A glutamate set among leucines and phenylalanines marks this site on the target, (3R)-hydroxymyristoyl-ACP dehydratase from Paenibacillus. Facing it is a minibinder of 68 residues. All structures and binding outcomes here come from computation, and none has been measured.

Target sequence: MHFPSIESLIPHRAPFLFVDRLIHLEKGKKAVGIKHISLSEPYLLEAGGKNVFPGTLVLEALAQVSAIAEGKEAADGSLPLLAGLNGFEFTRPVYAGDTLRLEAEIIRKRRGFAISTGTIWIGESMAAQGEILSKD

Starting binder: MYVSFSFLYAAAKNPEAFENFKKMVKKMKNKEERKEYLRVFKIFLKLTKDPKIQKVLKKVIKELEKLQ

That glutamate is the target's Glu60, and the binder's Phe5 rests against it. Each mutant is made from and compared with the baseline, the best design so far, and its mutations carry forward only if predicted binding improves.

## Tyr9Leu/Arg39Phe

Q: Does Tyr9Leu/Arg39Phe compromise recognition of the target?

A: No, predicted recognition is about the same. In binder helix 1, Leu9 keeps the target's His12 but gives up Pro11 and a hydrogen bond to the Arg13 backbone. In helix 3, Phe39 trades arginine's hydrogen bonds to the target's Tyr43 and Leu44 backbone for broader packing. Gains and losses may cancel.

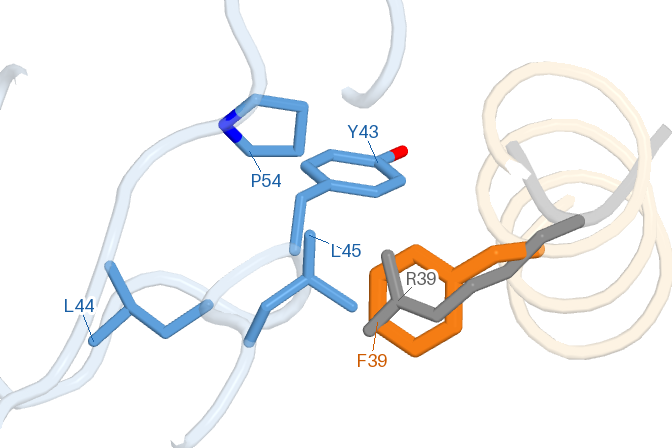
Arg39Phe, with the old side chain gray, the new one orange, and target residues Tyr43, Leu44, Leu45 and Pro54 blue. Throughout, dashed lines are the polar contacts of just the one model drawn; the text follows the consensus of the predictions, so the two can differ.

## Tyr9Phe/Tyr37Phe

Q: Tyr9Phe/Tyr37Phe would impair recognition of the target. True?

A: Not true; modelled recognition stays steady. Phe9 still lies against the target's Pro11 and His12, though it cannot hydrogen-bond to Arg13, and Phe37 in helix 3 still meets the target's Thr56. Both hydroxyls appear dispensable while the rings remain.

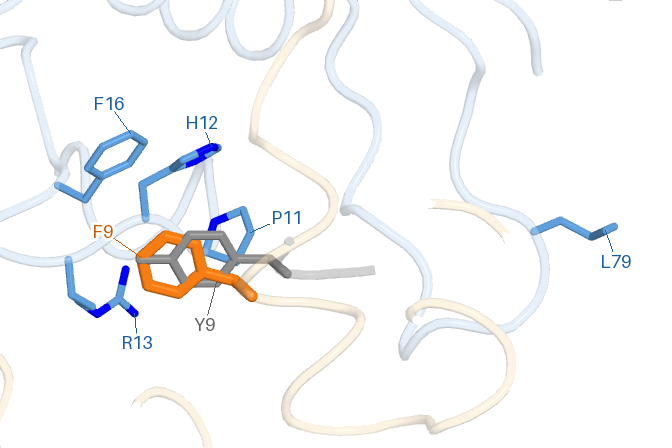
Tyr9Phe beside target residues Pro11, His12 and Arg13.

## Ala17Tyr/Arg39Lys

Q: What is the verdict on Ala17Tyr/Arg39Lys: tighter, looser or the same binding?

A: The same, as predicted binding goes. Tyr17 in helix 2 finds no lasting partner. Lys39 keeps the target's Leu45 but drops arginine's backbone hydrogen bonds, perhaps offset by a new bond from binder Ser6 to the target's His12.

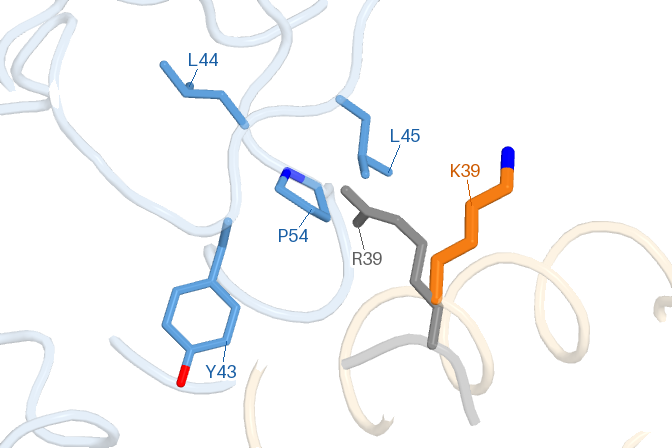
Arg39Lys with target residues Tyr43, Leu44 and Leu45.

## Arg39Tyr/Phe44Leu

Q: True or false: Arg39Tyr/Phe44Leu would outperform the baseline in binding the target.

A: True, it is predicted to, and it becomes the baseline. Tyr39 preserves the hydrogen bonds to the target's Tyr43 and Leu44 backbone and adds packing against Tyr43. Further along helix 3, binder Leu44 keeps the target's Pro15 and Phe16 and also reaches Tyr43. Binder Tyr2 gains the target's Glu60 and Ala63. Tyrosine's pairing of a ring with a hydrogen-bond donor plausibly helps, but neither mutation can be credited alone.

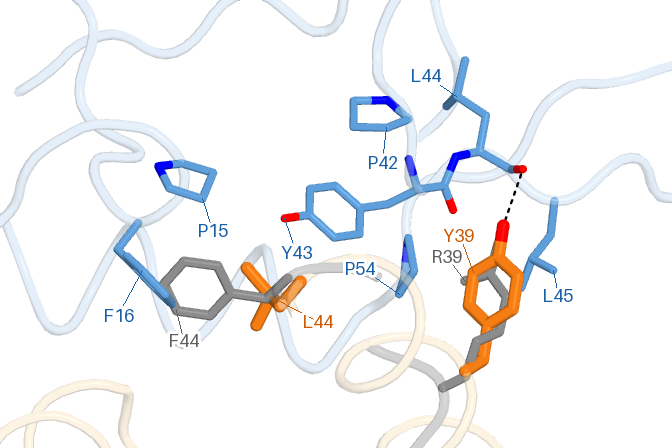
Arg39Tyr/Phe44Leu among target residues Pro15, Phe16, Tyr43, Leu44 and Leu45.

## Tyr2Phe/Ile53Arg

Q: Is it true that Tyr2Phe/Ile53Arg would leave binding unaffected?

A: No, predicted binding drops. Phe2, in the binder's opening loop, loses the hydrogen bond to the target's Glu60 and contact with Ala63 and Leu82. In helix 4, Arg53 leaves the target's Phe16, and the binder shifts. A charge may be unwelcome beside that nonpolar patch, though the mutations' effects are entangled.

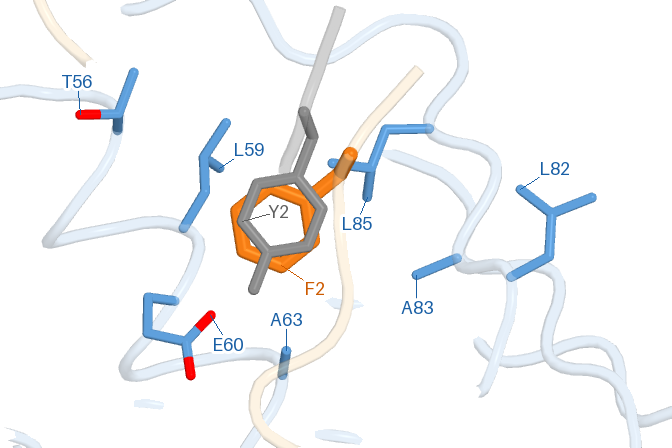
Tyr2Phe with target residues Leu59, Glu60, Ala63, Leu82 and Leu85.

## Tyr2Phe/Met24Arg

Q: Does Tyr2Phe/Met24Arg weaken or strengthen the binder's grip?

A: Neither, the computed grip is essentially unchanged. This time Phe2 retains all of tyrosine's packing and sheds only the hydrogen bond to the target's Glu60. Arg24 in helix 2 bonds to the target's Ala83 backbone. The tie casts suspicion on Ile53Arg in the previous mutant.

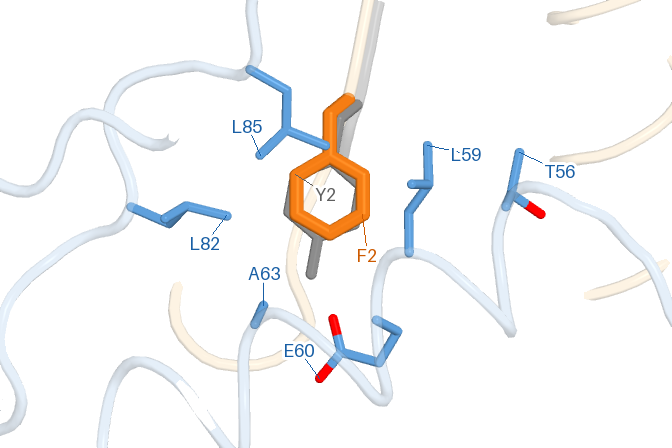
Tyr2Phe amid target residues Thr56, Leu59, Glu60, Ala63, Leu82 and Leu85.

## Lys13Leu/Phe18Leu

Q: Does Lys13Leu/Phe18Leu compromise recognition of the target?

A: Yes, predicted recognition suffers. Position 13 in helix 1 only grazes the target near Gly77, before and after, and position 18 in helix 2 stays off the interface. Yet the binder repositions, and its Tyr2 loses the target's Glu60 and Ala63. The mutated residues' own contacts do not explain this.

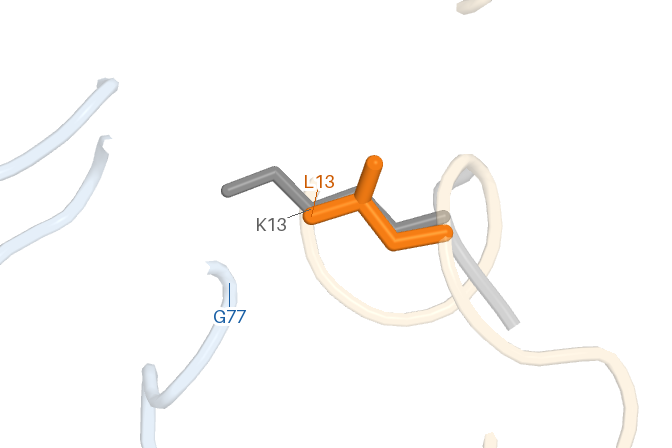
Lys13Leu near target Gly77, with the old binder laid onto the new pose.

## Leu47Ile/Ile53Leu

Q: Leu47Ile/Ile53Leu would impair recognition of the target. True?

A: True, modelled recognition is badly impaired. Ile47 in helix 3 keeps the target's Pro15 and Pro42, but Leu53 no longer holds the target's Phe16. Binder Tyr2 and Phe5 also change partners. Merely moving side-chain branches may alter how the helices fit together, although the contacts hardly account for so large a loss.

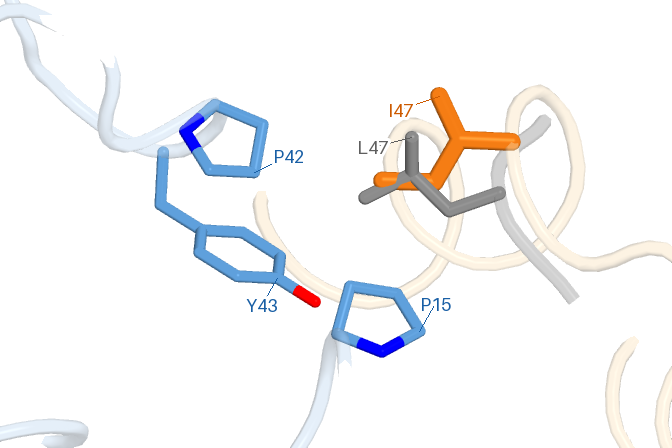
Leu47Ile beside target residues Pro15, Pro42 and Tyr43.

## Phe5Tyr/Ile43Val

Q: Does Phe5Tyr/Ile43Val give tighter, looser or the same binding?

A: Looser, by prediction. In helix 1, Tyr5 gains a hydrogen bond to the target's Thr56 but loses Phe18 and its own backbone's bond to Glu60. Val43 in helix 3 keeps the target's Pro42 and Tyr43. The added hydroxyl may draw the ring out of its nonpolar seat, though the smaller valine could also contribute.

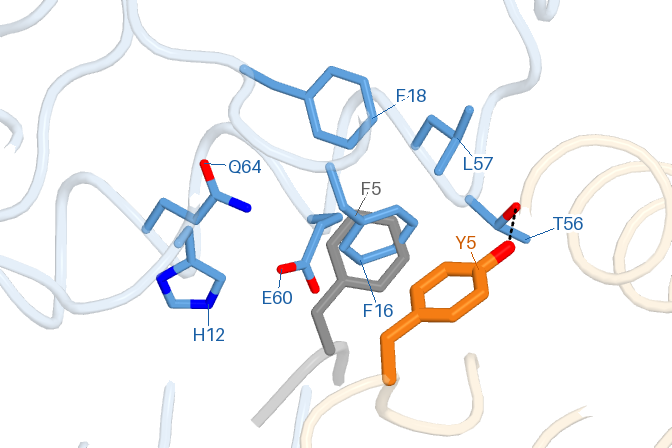
Phe5Tyr among target residues Phe16, Phe18, Thr56, Leu57 and Glu60.

## Tyr37Thr/Thr48Trp

Q: True or false: Tyr37Thr/Thr48Trp would bind better than the baseline.

A: False, it is expected to fall far short. Thr37 scarcely reaches the target's Thr56, where the ring used to rest. Trp48, in the loop after helix 3, keeps the target's Pro15 and Phe16, while binder Tyr2 loses the target's Glu60 and Ala63. Lost reach at 37, excess bulk at 48, or both could be responsible.

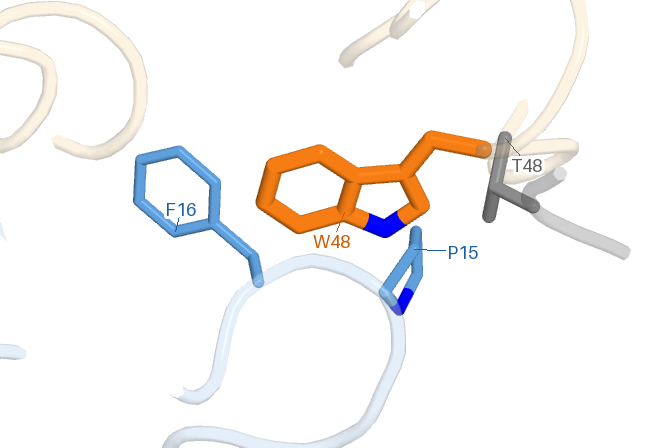
Thr48Trp against target residues Pro15 and Phe16.

## Phe5His/Tyr39Met

Q: Would Phe5His/Tyr39Met leave binding unaffected?

A: No, predicted binding drops sharply. His5 keeps its backbone bond to the target's Glu60 but loses Phe18. Met39 retains only the target's Leu45, having no hydroxyl to bond with the neighboring backbone, and the binder moves. A more polar ring in a nonpolar spot, combined with less contact at 39, probably weakens both helices' hold.

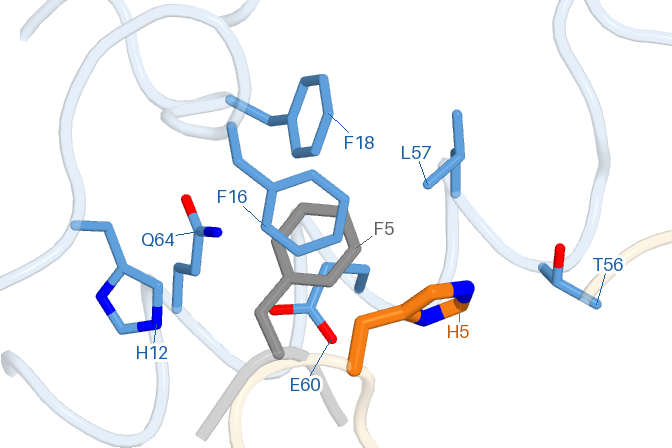
Phe5His with target residues Phe16, Phe18, Thr56, Leu57 and Glu60.

## Tyr2Thr/Ser4Met

Q: Does Tyr2Thr/Ser4Met weaken or strengthen the grip on the target?

A: It greatly weakens the computed grip. Tyr2 spans the target's Leu59, Glu60, Ala63, Leu82 and Leu85, whereas Thr2 just brushes Leu85. In the same loop, Met4 loses serine's contact with the target's Leu82, and binder Phe5 loses its bond to the target's Glu60. Threonine seems too small to cover this broad, mostly hydrophobic surface, though Met4 may share the blame.

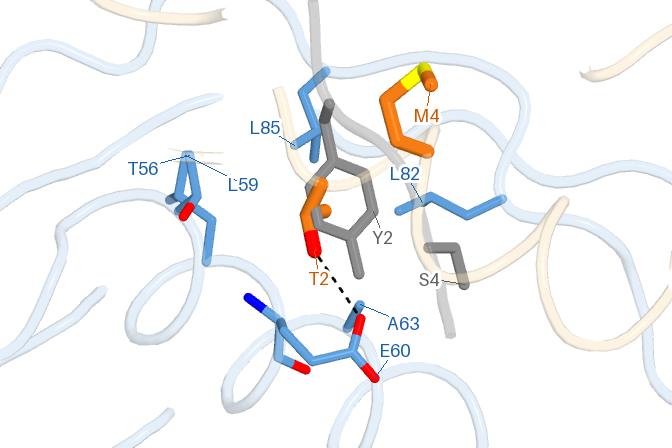
Tyr2Thr/Ser4Met with target residues Leu59, Glu60, Ala63, Leu82 and Leu85.

## Leu44Trp/Ile53Trp

Q: Does Leu44Trp/Ile53Trp compromise recognition of the target?

A: No, predicted recognition is essentially unaffected. Trp44 keeps the target's Pro15 and Phe16 but not Tyr43, and Trp53 makes no lasting contact. New contacts from binder Ser6 and Tyr9 to the target's Leu79, Leu81 and Leu82 may compensate. Losing the contact at position 53 therefore need not be costly in itself.

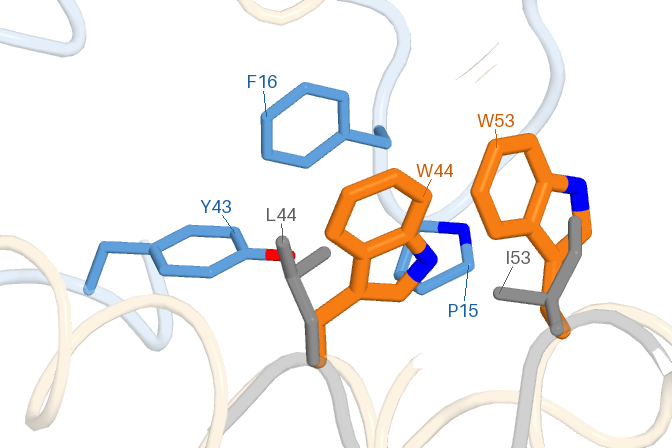
Leu44Trp/Ile53Trp with target residues Pro15, Phe16 and Tyr43.

## Phe7Asp/Tyr37Lys

Q: Phe7Asp/Tyr37Lys would impair recognition of the target. True?

A: True, and the predicted loss is large. Asp7 in helix 1 only skims the target's Leu81, which phenylalanine leans on, and Lys37 abandons the target's Thr56. Both mutations replace a ring with a charge facing uncharged residues. Charges are costly to remove from water, which may explain their withdrawal.

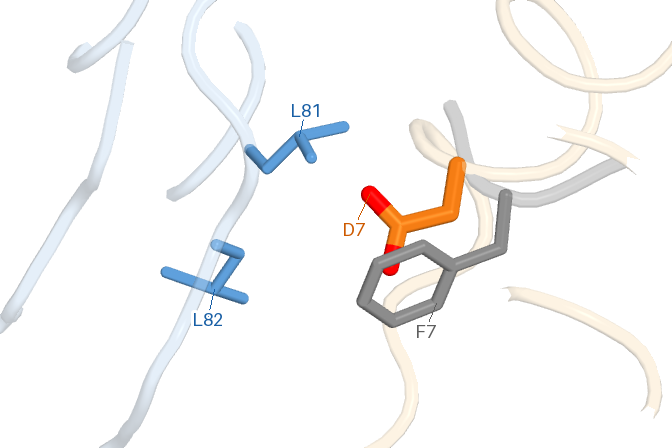
Phe7Asp near target residues Leu81 and Leu82.

## Tyr2Phe/Val3Leu

Q: What is the verdict on Tyr2Phe/Val3Leu: tighter, looser or the same?

A: Tighter in the model, and both mutations join the baseline. Phe2 covers the same target residues as tyrosine without the hydrogen bond to Glu60, while neighboring Leu3 has no stable contact. The contacts do not explain the gain. Since Tyr2Phe only ties when paired with Met24Arg, Leu3 may help indirectly, perhaps by shaping the loop.

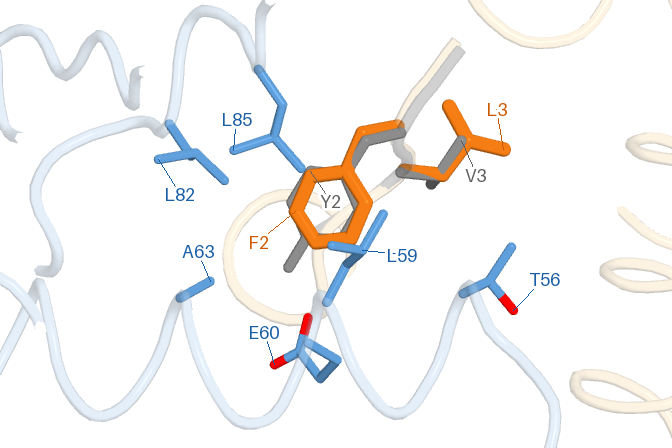
Tyr2Phe/Val3Leu with target residues Leu59, Glu60, Ala63, Leu82 and Leu85.

## Ala10Gly/Glu36Asp

Q: True or false: Ala10Gly/Glu36Asp would outperform the baseline.

A: False, its predicted binding is far weaker. Glu36 in helix 3 lies against the target's Pro54 and hydrogen-bonds to the Gly55 and Thr56 backbone and the Thr56 side chain. Aspartate, equally charged but a carbon shorter, loses those bonds, so reach appears to matter. Position 10 has no firm contact either way, but glycine could destabilize helix 1.

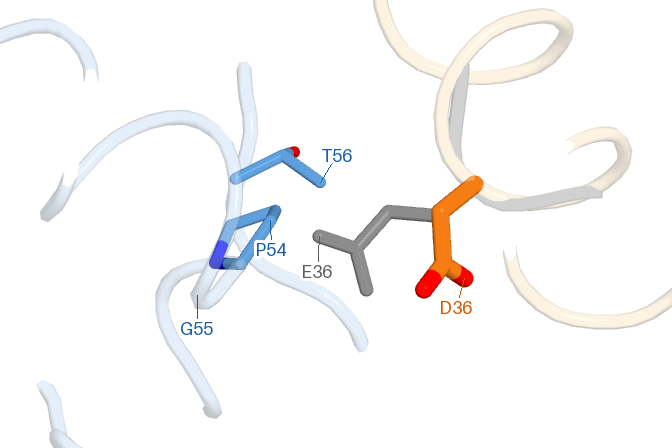
Glu36Asp beside target residues Pro54, Gly55 and Thr56.

## Tyr9Leu/Val60Ala

Q: Is it true that Tyr9Leu/Val60Ala would leave binding unaffected?

A: No, predicted binding rises, and this mutant becomes the baseline. Leu9 keeps the target's His12 and Phe16 while giving up Leu79 and the Arg13 bond. Binder Ala60 in helix 4 stays off the interface. Binder Phe7 and Ala10 now meet the target's Pro80, and binder Leu8 its Phe16, suggesting that helix 1 settles more snugly. Tyr9Leu only ties in the first mutant, so any benefit seems to depend on context or come from Val60Ala.

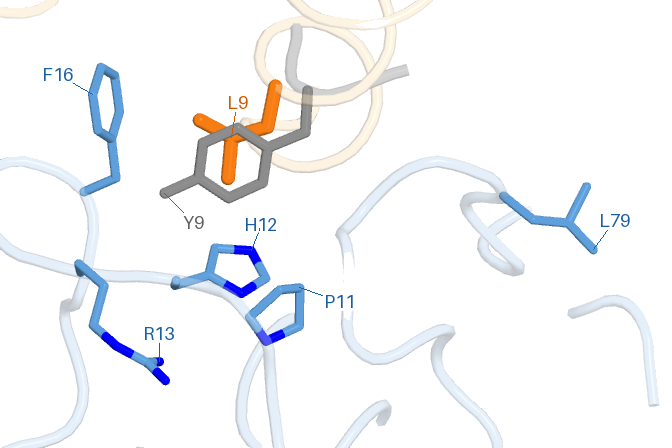
Tyr9Leu with target residues His12, Arg13, Phe16 and Leu79.

## Ala10Gln/Ile53Arg

Q: Does Ala10Gln/Ile53Arg weaken or strengthen the binder's grip?

A: It weakens the predicted grip severely. Gln10 exchanges alanine's fit against the target's Pro80 for glancing contacts with Ser78, Leu79 and Leu81, and binder Phe7 loses Pro80 too. Arg53 again leaves the target's Phe16. Long polar side chains may suit neither spot, though their shares cannot be separated.

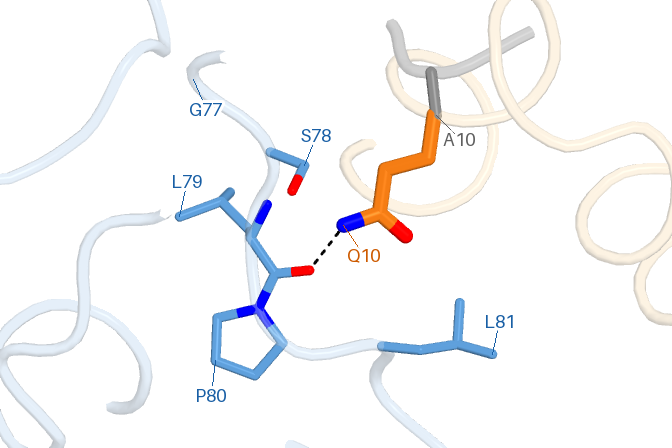
Ala10Gln near target residues Ser78, Leu79, Pro80 and Leu81.

## Met24Arg/Lys59Glu

Q: Does Met24Arg/Lys59Glu compromise recognition of the target?

A: No, modelled recognition is about the same. Arg24 only brushes the target's Leu82, and position 59 in helix 4 has no lasting target contact with either charge. Both are probably too peripheral to matter much.

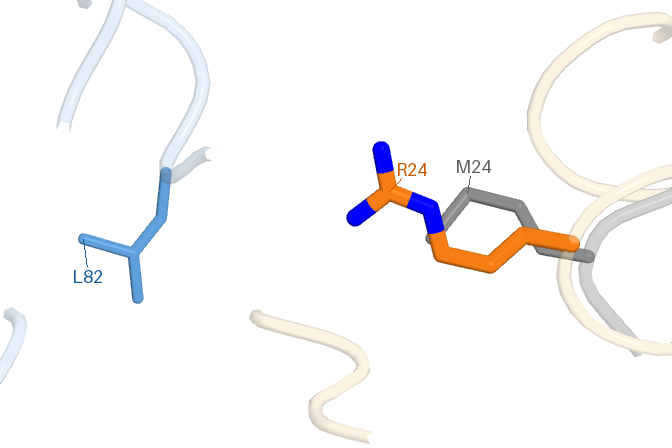
Met24Arg near target Leu82.

## What the target wants

The best design overall is the Tyr9Leu/Val60Ala mutant, which also carries Arg39Tyr/Phe44Leu and Tyr2Phe/Val3Leu. It is predicted to bind far better than the starting binder, with a confidently modelled interface.

Final binder: MFLSFSFLLAAAKNPEAFENFKKMVKKMKNKEERKEYLYVFKILLKLTKDPKIQKVLKKAIKELEKLQ

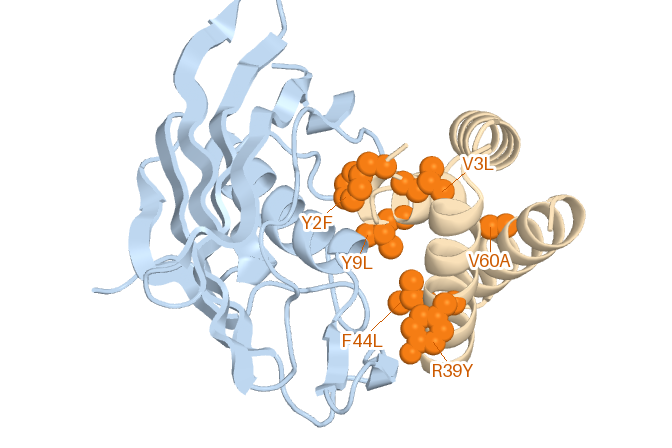
The final complex, with the target pale blue, the binder pale orange and side chains that differ from the start as orange spheres.

The predictions favor a largely hydrophobic binder face, led by rings around the target's Glu60. Binder position 2 suits an aromatic residue, hydroxyl optional, spanning the target's Leu59, Ala63, Leu82 and Leu85. Position 5 suits phenylalanine against the target's Phe16, Phe18 and Leu57. Along helix 1, the favored design sets Phe7 and a small Ala10 against the target's Pro80, and Leu8 and Leu9 against its Phe16.

On helix 3, they favor glutamate at 36 to hydrogen-bond with the target's Thr56, a ring at 37 to rest on it, and tyrosine at 39 for both packing and bonds to the target's backbone. Binder Val40, Ile43, Leu44, Leu47, Thr48 and Ile53 complete the cover over the target's Pro15, Phe16, Pro42 and Tyr43.

Because the mutations come in pairs, the cautions are inferences. The predictions disfavor shrinking binder positions 2, 36 or 37, a polar ring at 5, charges at 7, 37 or 53, and glycine or glutamine at 10. Even swapping leucine and isoleucine at 47 and 53 carries a large predicted cost, so side-chain shape deserves as much care as hydrophobicity.